# Tuning a minibinder against a HicB family antitoxin

An arginine, charged at its tip and greasy along its stem, stood out at this site, projecting from a helix beside a short strand. It belonged to the target, a type II toxin-antitoxin system HicB family antitoxin from Flavobacteriales.

Target sequence: MEFIKGKYRIVTGITTEYKINPQNPKYFAKFVNDNIMTLGHTEDEAIERLKNLYEEYKSKNKLHPILSDQVLNPFVPKEKFEKYFLNGISIDFFELIGEDSCTQIDDEYNIKDLELSTQQIELINTKYNIQVNEEDIIVNIFEQIEKSWA

Starting binder, 91 residues: MDKKIEEKIKALSENHKAQLAAHNFILRRVIKASKELSKEEYKKFLNDLIKLLKKIAEEEAKGLSKEERELLEYGVDALVNMAEQRIEYLQ

Backbone model:
Amino acid sequence: MEFIKGKYRIVTGITTEYKINPQNPKYFAKFVNDNIMTLGHTEDEAIERLKNLYEEYKSKNKLHPILSDQVLNPFVPKEKFEKYFLNGISIDFFELIGEDSCTQIDDEYNIKDLELSTQQIELINTKYNIQVNEEDIIVNIFEQIEKSWA
Amino acid sequence: MDKKIEEKIKALSENHKAQLAAHNFILRRVIKASKELSKEEYKKFLNDLIKLLKKIAEEEAKGLSKEERELLEYGVDALVNMAEQRIEYLQ
């Protein structure tokens, strides 16, 4: 969903907390390239809160790192992660291990950085039919998963 | 509060990569707390996290450059918002 033409896209999804307890808000909304996010019981509620939060930050933080036109604050996540977020692989992966589905990483983030238990690693290996090691870069694992989905 | 959470909050000012890692680490701990703690314990955890974020931000800002302070403030604001949004639904 495009919020500001050519600059900011809004993504939504179902929160991990809702899956744990349905009294929690079901939806999150966030800008693809930003850490800020909002919650709501409906997708529209989460989106409206995100738009309001954007206006609040704009009015208070003249140099908002990700929402600024200035080059000084580069995007998060990296282009590779954004691809895997939009195509659903990162969402599937992080939901499998019980992490928030909107978790973002850079191109150097590896399995060790997630601090996973042995059980969580076994879930990954079983579902995707792969063998991950602590040194494996997460976006390279996503690439492997993408190829198997093709 | 977990010593690793304090370390990650201090890392928010270092650079973009450190802030991303710190944010994701703390979010993972919030989700874990949501799963493992009672509603009352979880609400306390979130409030304690907000207090810790503000305390460390205030302490760290004294020794930071303008650019580092702005990066810290943004990272702290994002994490405080994340926690406050969740507290709203525990009322």
């Amino acid at each position: 969903m495009e919020f500001i033409k050519g600059k900011y896209r809004i993504v939504t999804g179902i929160t991990t907390e809702y899956k744990i307890n349905p009294q929690n808000p079901k939806y999150f909304a966030k800008f693809v390239n930003d850490n800020i996010m909002t919650l709501g019981h409906t997708e529209d509620e989460a989106i409206e809160r995100l738009k309001n939060l954007y206006e609040e930050y704009k009015s208070k933080n003249k140099l908002h790192p990700i929402l600024s036109d200035q080059v000084l604050n580069p995007f998060v996540p990296k282009e590779k992660f954004e691809k895997y977020f939009l195509n659903g692989i990162s969402i599937d992966f992080f939901e499998l291990i019980g992490e928030d589905s909107c978790t973002q990483i850079d191109d150097e983030y590896n399995i060790k950085d997630l601090e996973l238990s042995t059980q969580q690693i076994e879930l990954i290996n079983t579902k995707y039919n792969i063998q991950v090691n602590e040194e494996d870069i997460i976006v390279n694992i996503f690439e492997q998963i993408e190829k198997s989905w093709a | 509060m977990d010593k690793k959470i304090e370390e990650k909050i201090k890392a928010l000012s270092e650079n973009h990569k450190a802030q991303l890692a710190a944010h994701n680490f703390i979010l993972r701990r919030v989700i874990k707390a949501s799963k493992e703690l009672s509603k009352e314990e979880y609400k306390k955890f979130l409030n304690d996290l907000i207090k810790l974020l503000k305390k460390i931000a205030e302490e760290e800002a004294k020794g930071l450059s303008k650019e580092e302070r702005e990066l810290l403030e943004y990272g702290v604001d994002a994490l405080v918002n994340m926690a406050e949004q969740r507290i709203e639904y525990l009322q």

Every structure here was predicted, and every verdict on binding was computed from those models rather than measured. The binder met the target mainly through helices 2 and 4. Each design was made from the running best and replaced it only if it ranked higher.

## The end of helix 4 and the target's Arg49

The first design combined H16F, Q19S, K35Y and Y89H. Binder His16 and Gln19 had grazed target Pro74 and Asn35, respectively, and Lys35 had rested on target Ile20. Binder Tyr89 had packed against target Pro25, Leu39, His41 and Arg49, hydrogen bonding to Glu45, Arg49 and the Leu39 backbone. The set was expected to weaken the complex greatly, and no reliable pose emerged. Shrinking the well-connected tyrosine was a plausible cause, though not an isolated one.

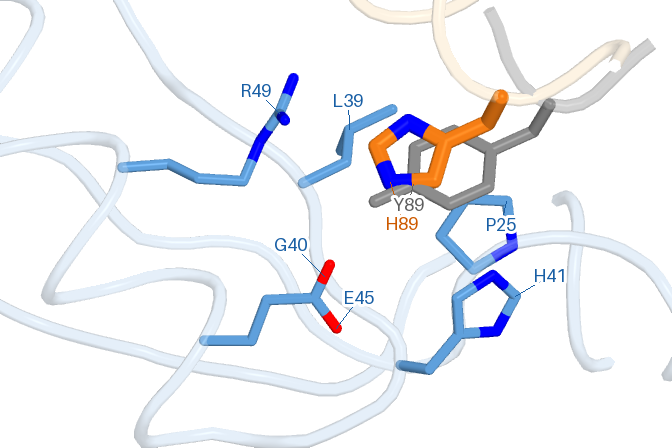
Y89H near target Pro25, Leu39, His41, Glu45 and Arg49, with the old side chain gray, the new one orange and target residues blue. Each close-up shows one of several predicted models, with close polar atoms joined by dashes; the text goes by what most predictions agree on, which may be fewer bonds.

E88F replaced a binder glutamate that had formed a salt bridge with target Arg49. Swapped into the running best, it boosted predicted binding and was kept. The new ring packed on Arg49, while binder Tyr89 lost its hydrogen bond to that arginine. An aromatic face can lie along an arginine's stem and flat charged group, which may have been worth more than an exposed salt bridge.

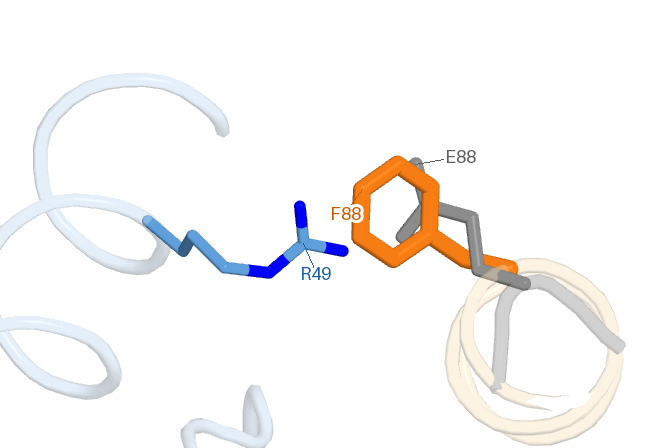
E88F beside target Arg49.

Y89F removed the hydroxyl from a binder tyrosine that still packed on target Pro25, Leu39 and His41 and hydrogen bonded to Glu45 and the Leu39 backbone. In its presence, modelled binding appeared unaffected, so the tyrosine stayed. Phenylalanine gave up the hydrogen bonds but added packing on target Gly40, Glu45 and Arg49. The ring seemed to matter more than the hydroxyl.

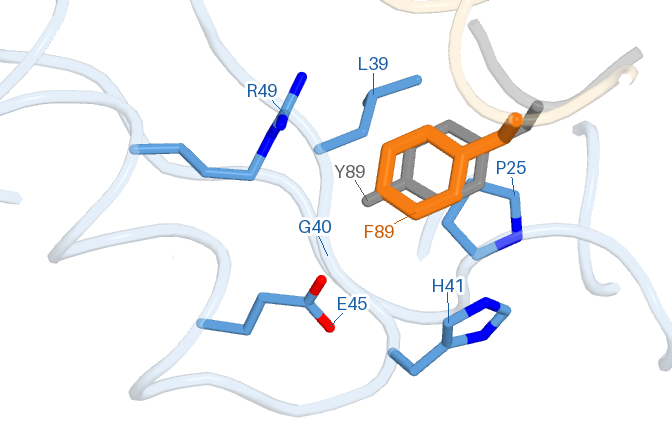
Y89F among target Pro25, Leu39, Gly40, His41, Glu45 and Arg49.

## The target's loops and the Leu39 pocket

K17E, E70A and L71V came together. Binder Lys17 had packed on target Val76 and formed a salt bridge with Glu108. Binder Glu70 had brushed target Leu63, and Leu71 had rested on target Pro74. Predicted binding strength was far lower than for the running best. The binder shifted, its Glu17 only skimmed target Phe75, its Ala70 still brushed Leu63, and its Val71 found no lasting partner. Reversing a charge beside an acidic loop probably hurt, although the shortened side chains could have contributed.

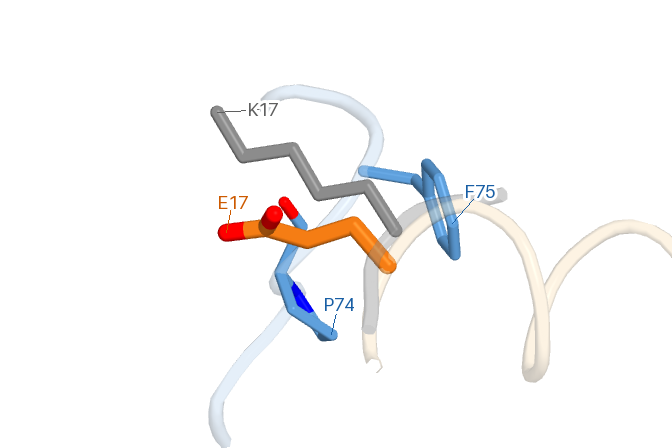
K17E near target Pro74 and Phe75, with the old binder laid onto the new pose.

Y89R exchanged the binder ring lying against target Pro25, Leu39 and His41 for a flexible cation. This variant was predicted to bind far less avidly than the running best, and it gave no dependable pose. Although target Glu45 offered a possible partner, arginine presumably filled the pocket poorly and brought its charge too near target Arg49.

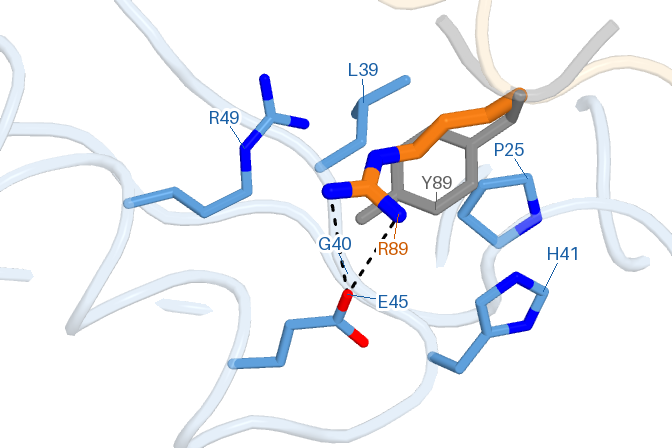
Y89R by target Pro25, Leu39, His41, Glu45 and Arg49.

Another design joined L20K, I31F and Y89H. Binder Leu20 had packed on target Gln104, Ile105, Asp106 and Tyr109, binder Ile31 on target Thr16 and Glu17, and binder Tyr89 in the Leu39 pocket. The trio was expected to weaken the complex severely, and the model could not place the binder with confidence. Three packing sites changed at once, so the added charge, the added bulk and the smaller ring all remained suspects.

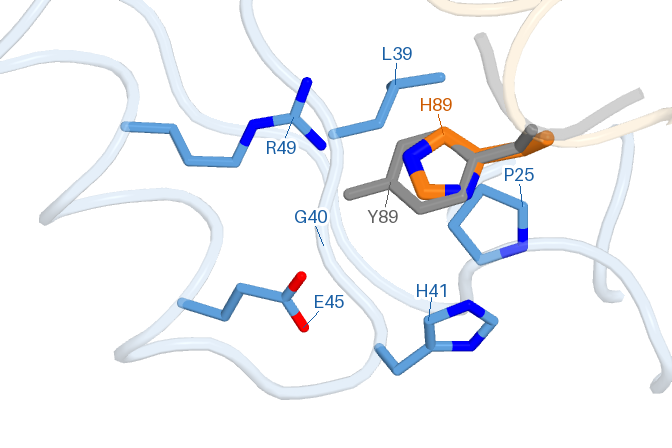
Y89H with target Pro25, Leu39, Gly40, His41, Glu45 and Arg49.

F25D, L27K, Q85F and Y89L touched both helices. Binder Phe25 had made no persistent target contact, Leu27 had leaned on target Asp100, and Tyr89 had filled the pocket. Binder Gln85 had packed on target Thr38 and Leu39, hydrogen bonding to Arg49 and the Leu39 backbone. Put into the running best, these mutations sharply impaired predicted binding, leaving no trustworthy pose. Neither new residue on helix 4 could replace the side-chain hydrogen bonds, and aspartate at 25 may have disturbed the binder's own fold.

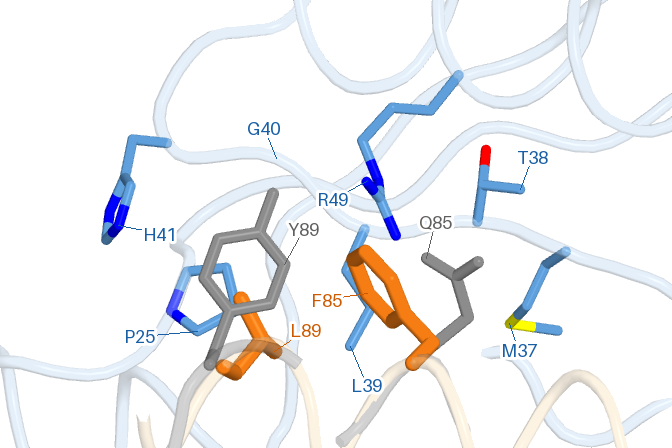
Q85F and Y89L near target Thr38, Leu39, His41 and Arg49, with the variant laid onto the earlier pose.

L20I, E70R, N81A and Y89F followed. Binder Leu20 had lain on the target's Ile105 loop, Glu70 had grazed target Leu63, Asn81 had hydrogen bonded to the target's Met37 backbone, and Tyr89 had occupied the pocket. With these mutations, computed binding appeared enhanced, and all four were carried forward.

Binder Ile20 held target Ile105, Asp106 and Tyr109, and Arg70 packed on target Leu63. Ala81 lightly touched target Ile36, Met37, Leu53 and Tyr57, while Phe89 sat as it had when tried alone. Binder Glu73 and Asp77 gained contacts with target Lys62 and His64, respectively. Since Y89F alone had been neutral, the gain probably involved the other mutations, perhaps by letting helix 4 settle more snugly.

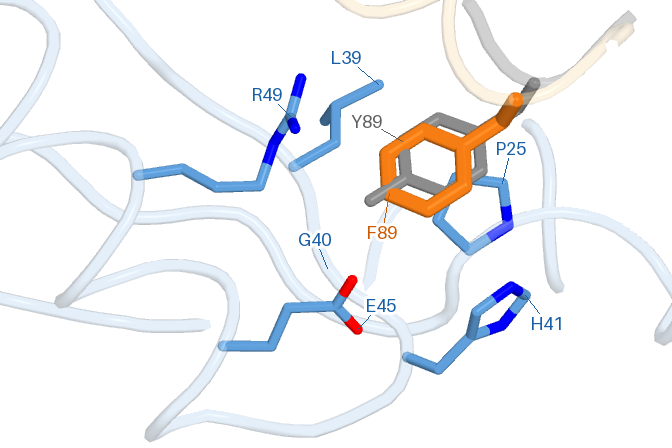
Y89F against target Pro25, Leu39, Gly40, His41, Glu45 and Arg49.

## The target's Asn35 and Ile105 loops

Next came I20G, L27E, Y74F and Q85M. Binder Ile20 and Leu27 had packed on the target's Ile105 loop and Asp100, and Gln85 had bonded to target Leu39 and Arg49. Binder Tyr74 had hydrogen bonded to target Asp34 and the Asn35 backbone while packing on Ile36, His64, Pro65 and Phe75. Modelled binding strength fell far below that of the running best.

The pose moved, leaving binder Gly20 and Glu27 scarcely touching the target and Phe74 on target Leu63. Binder Met85 kept the packing but lost the hydrogen bonds. Removing the side chain at 20 and putting an acid near target Asp100 were both plausible liabilities.

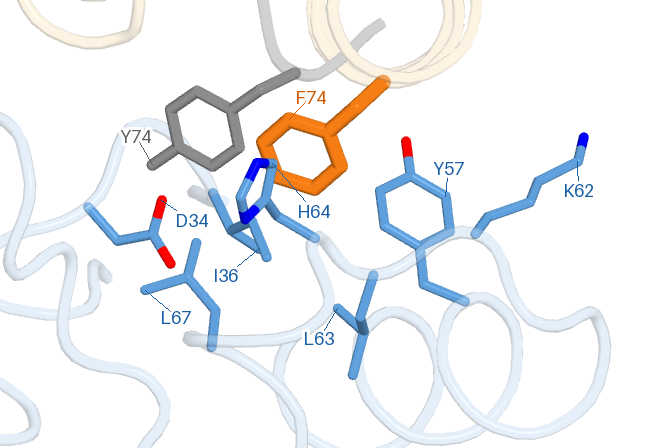
Y74F near target Asp34, Ile36, Tyr57, Leu63 and His64.

H16N, I20M, L71Y and F89I made up the next design. Binder His16 had packed on target Phe75 and Val76 and bonded to the Phe75 backbone. Binder Ile20 had covered the target's Ile105 loop, Leu71 had lacked a steady partner, and Phe89 had filled the pocket. The variant was predicted to bind less avidly than the running best.

Binder Asn16 lost the hydrogen bond, Met20 reached target Asn35, and Tyr71 bonded to the target's Pro74 backbone. Binder Ile89 retained only target Pro25 and Leu39, so an underfilled pocket may have outweighed the additions.

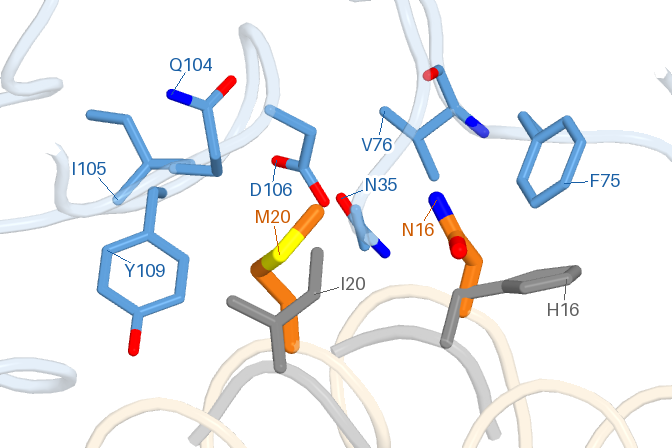
I20M and H16N near target Asn35, Phe75, Val76, Gln104, Ile105 and Tyr109.

## The acidic patch and the face of helix 4

R28W, K35D, R70M and R86K altered four basic binder residues. Arg28 and Arg86 had formed salt bridges with target Glu99 and Glu17, respectively, Arg86 also touching Leu39. Lys35 and Arg70 had rested on target Ile20 and Leu63. The combination was expected to weaken the complex substantially.

In a shifted pose, binder Trp28 lay against target Thr16, Phe85 and Gln104, hydrogen bonding to the last. Binder Asp35 and Met70 kept their partners, and Lys86 kept its salt bridge but left Leu39. Lost positive charge and the bulky indole may have displaced helix 2, whose Ile20 came off target Ile105 and Tyr109.

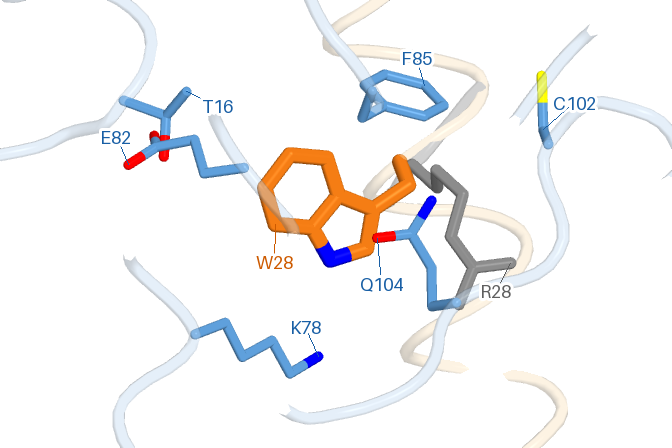
R28W near target Thr16, Phe85, Cys102 and Gln104, with the old binder laid onto the new pose.

R70L, Y74N, Q85K and F89Y all lay on helix 4. The original binder residues had engaged, in order, target Leu63, the Asn35 and His64 loops, Leu39 with Arg49, and the pocket. Introduced into the running best, they greatly impaired predicted binding, and no credible pose was found. Tyrosine had been tolerated at 89, so likelier causes were the lost ring at 74 and a lysine beside target Arg49.

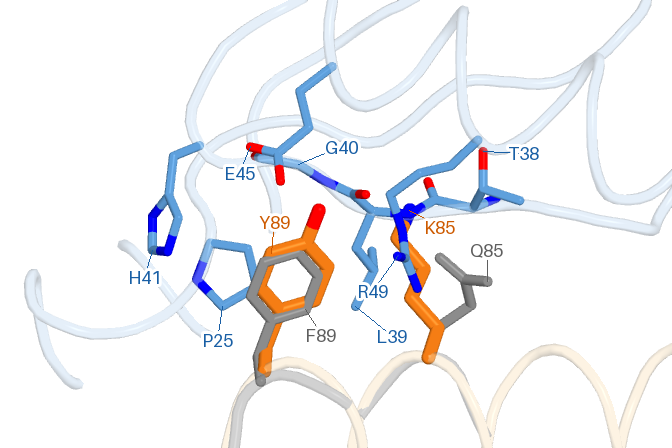
F89Y and Q85K near target Thr38, Leu39, Glu45 and Arg49, with the variant laid onto the earlier pose.

Q19M, L27V, R28I and E73K were tried together. Binder Gln19 had skimmed target Phe75, Leu27 had packed on target Asp100, and Arg28 and Glu73 had formed salt bridges with target Glu99 and Lys62. In their presence, modelled binding appeared much diminished. Binder Met19 grazed target Asn35, Ile28 merely packed on Glu99, and Val27 and Lys73 had no stable contacts. Breaking the charge pairs, with lysine now near lysine, offered a reasonable explanation.

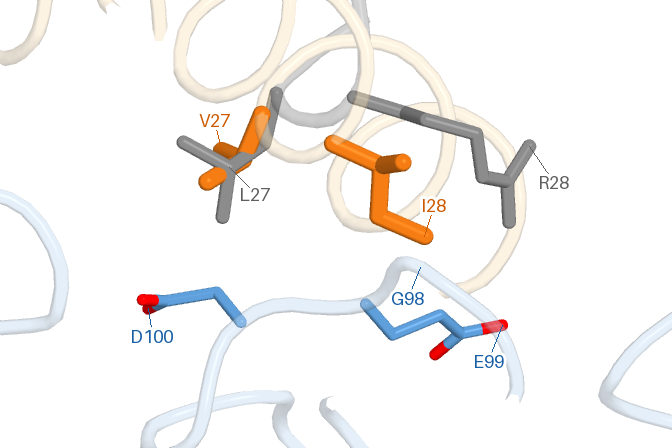
R28I and L27V beside target Gly98, Glu99 and Asp100.

## Around the target's Asn35 and Phe75

H16K, H23Y and R69K formed another design. Binder His16 had packed on target Phe75 and Val76 and bonded to the Phe75 backbone, His23 had only brushed target Asn35, and Arg69 had made no regular contact. Predicted binding strength was higher than for the running best, and all three were kept.

Binder Tyr23 hydrogen bonded to the target's Asn35 backbone and packed on Asn35 and Gln104. Binder Lys16 retained only Phe75, Lys69 stayed clear of the target, and Lys8 gained a salt bridge with target Glu115. The tyrosine's reach between two loops was an appealing explanation, but it was never tested alone.

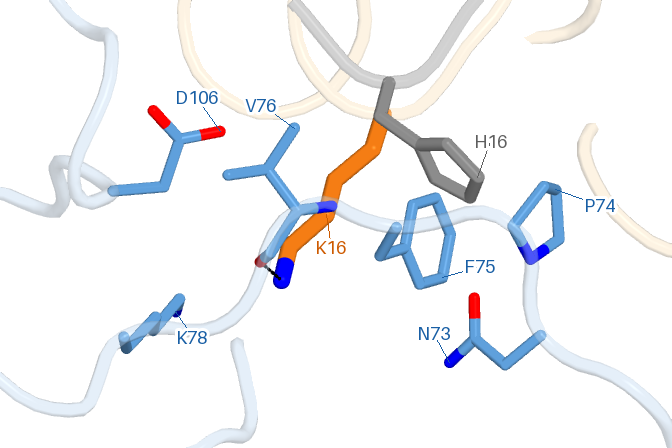
H16K near target Pro74, Phe75, Val76 and Asp106.

Y74F on its own changed the binder tyrosine that bonded to target Asp34 and the Asn35 backbone and packed on Asn35, Ile36, His64 and Pro65. The variant was predicted to bind about as well as the running best and was not adopted. The ring kept His64 and Pro65 and picked up target Pro74 and Phe75, apparently offsetting the lost hydrogen bonds. This suggested that the mutation had not by itself caused the earlier drop.

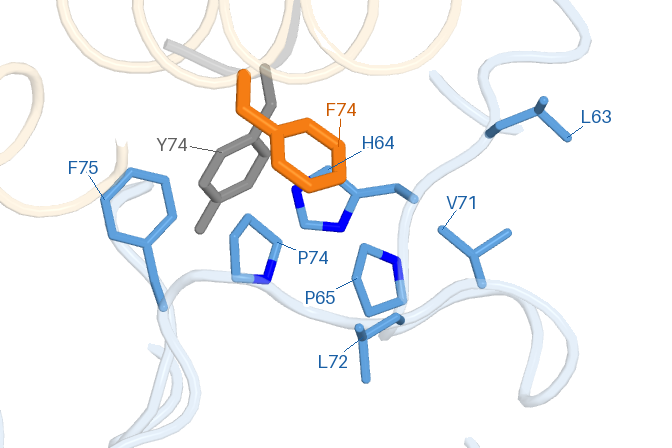
Y74F among target Leu63, His64, Pro65, Pro74 and Phe75.

## What this target wanted from a binder

The best design carried H16K, L20I, H23Y, R69K, E70R, N81A, E88F and Y89F. It ranked far above the start, with a confidently predicted interface.

Final sequence: MDKKIEEKIKALSENKKAQIAAYNFILRRVIKASKELSKEEYKKFLNDLIKLLKKIAEEEAKGLSKEEKRLLEYGVDALVAMAEQRIFFLQ

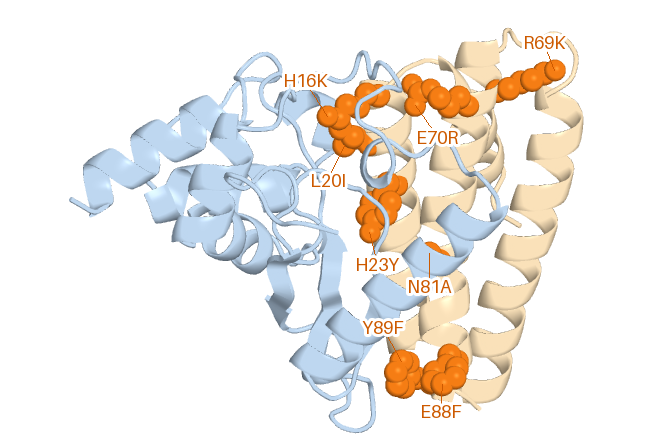
The final complex, with the target pale blue, the binder pale orange and side chains that differ from the start as orange spheres.

The predictions favored aromatic rings at the end of binder helix 4: phenylalanine at 88 against target Arg49, and phenylalanine or tyrosine at 89 in the Leu39 pocket. Either ring also served at binder position 74, beside target His64 and Pro65. These preferences rested on single mutations.

Combined mutations gave softer support for leucine or isoleucine at binder position 20, leucine at 27, tyrosine at 23 and a hydrogen-bonding glutamine at 85. The predictions also leaned toward keeping complementary charges, with binder Lys17, Arg28 and Arg86 facing target acids and binder Glu73 facing target Lys62.

The clearest thing to avoid was arginine at binder position 89. Smaller residues there, reversed salt bridges, and glycine or lysine at 20 appeared only in combinations predicted to bind more weakly, so they deserved caution even though their individual costs remained unknown.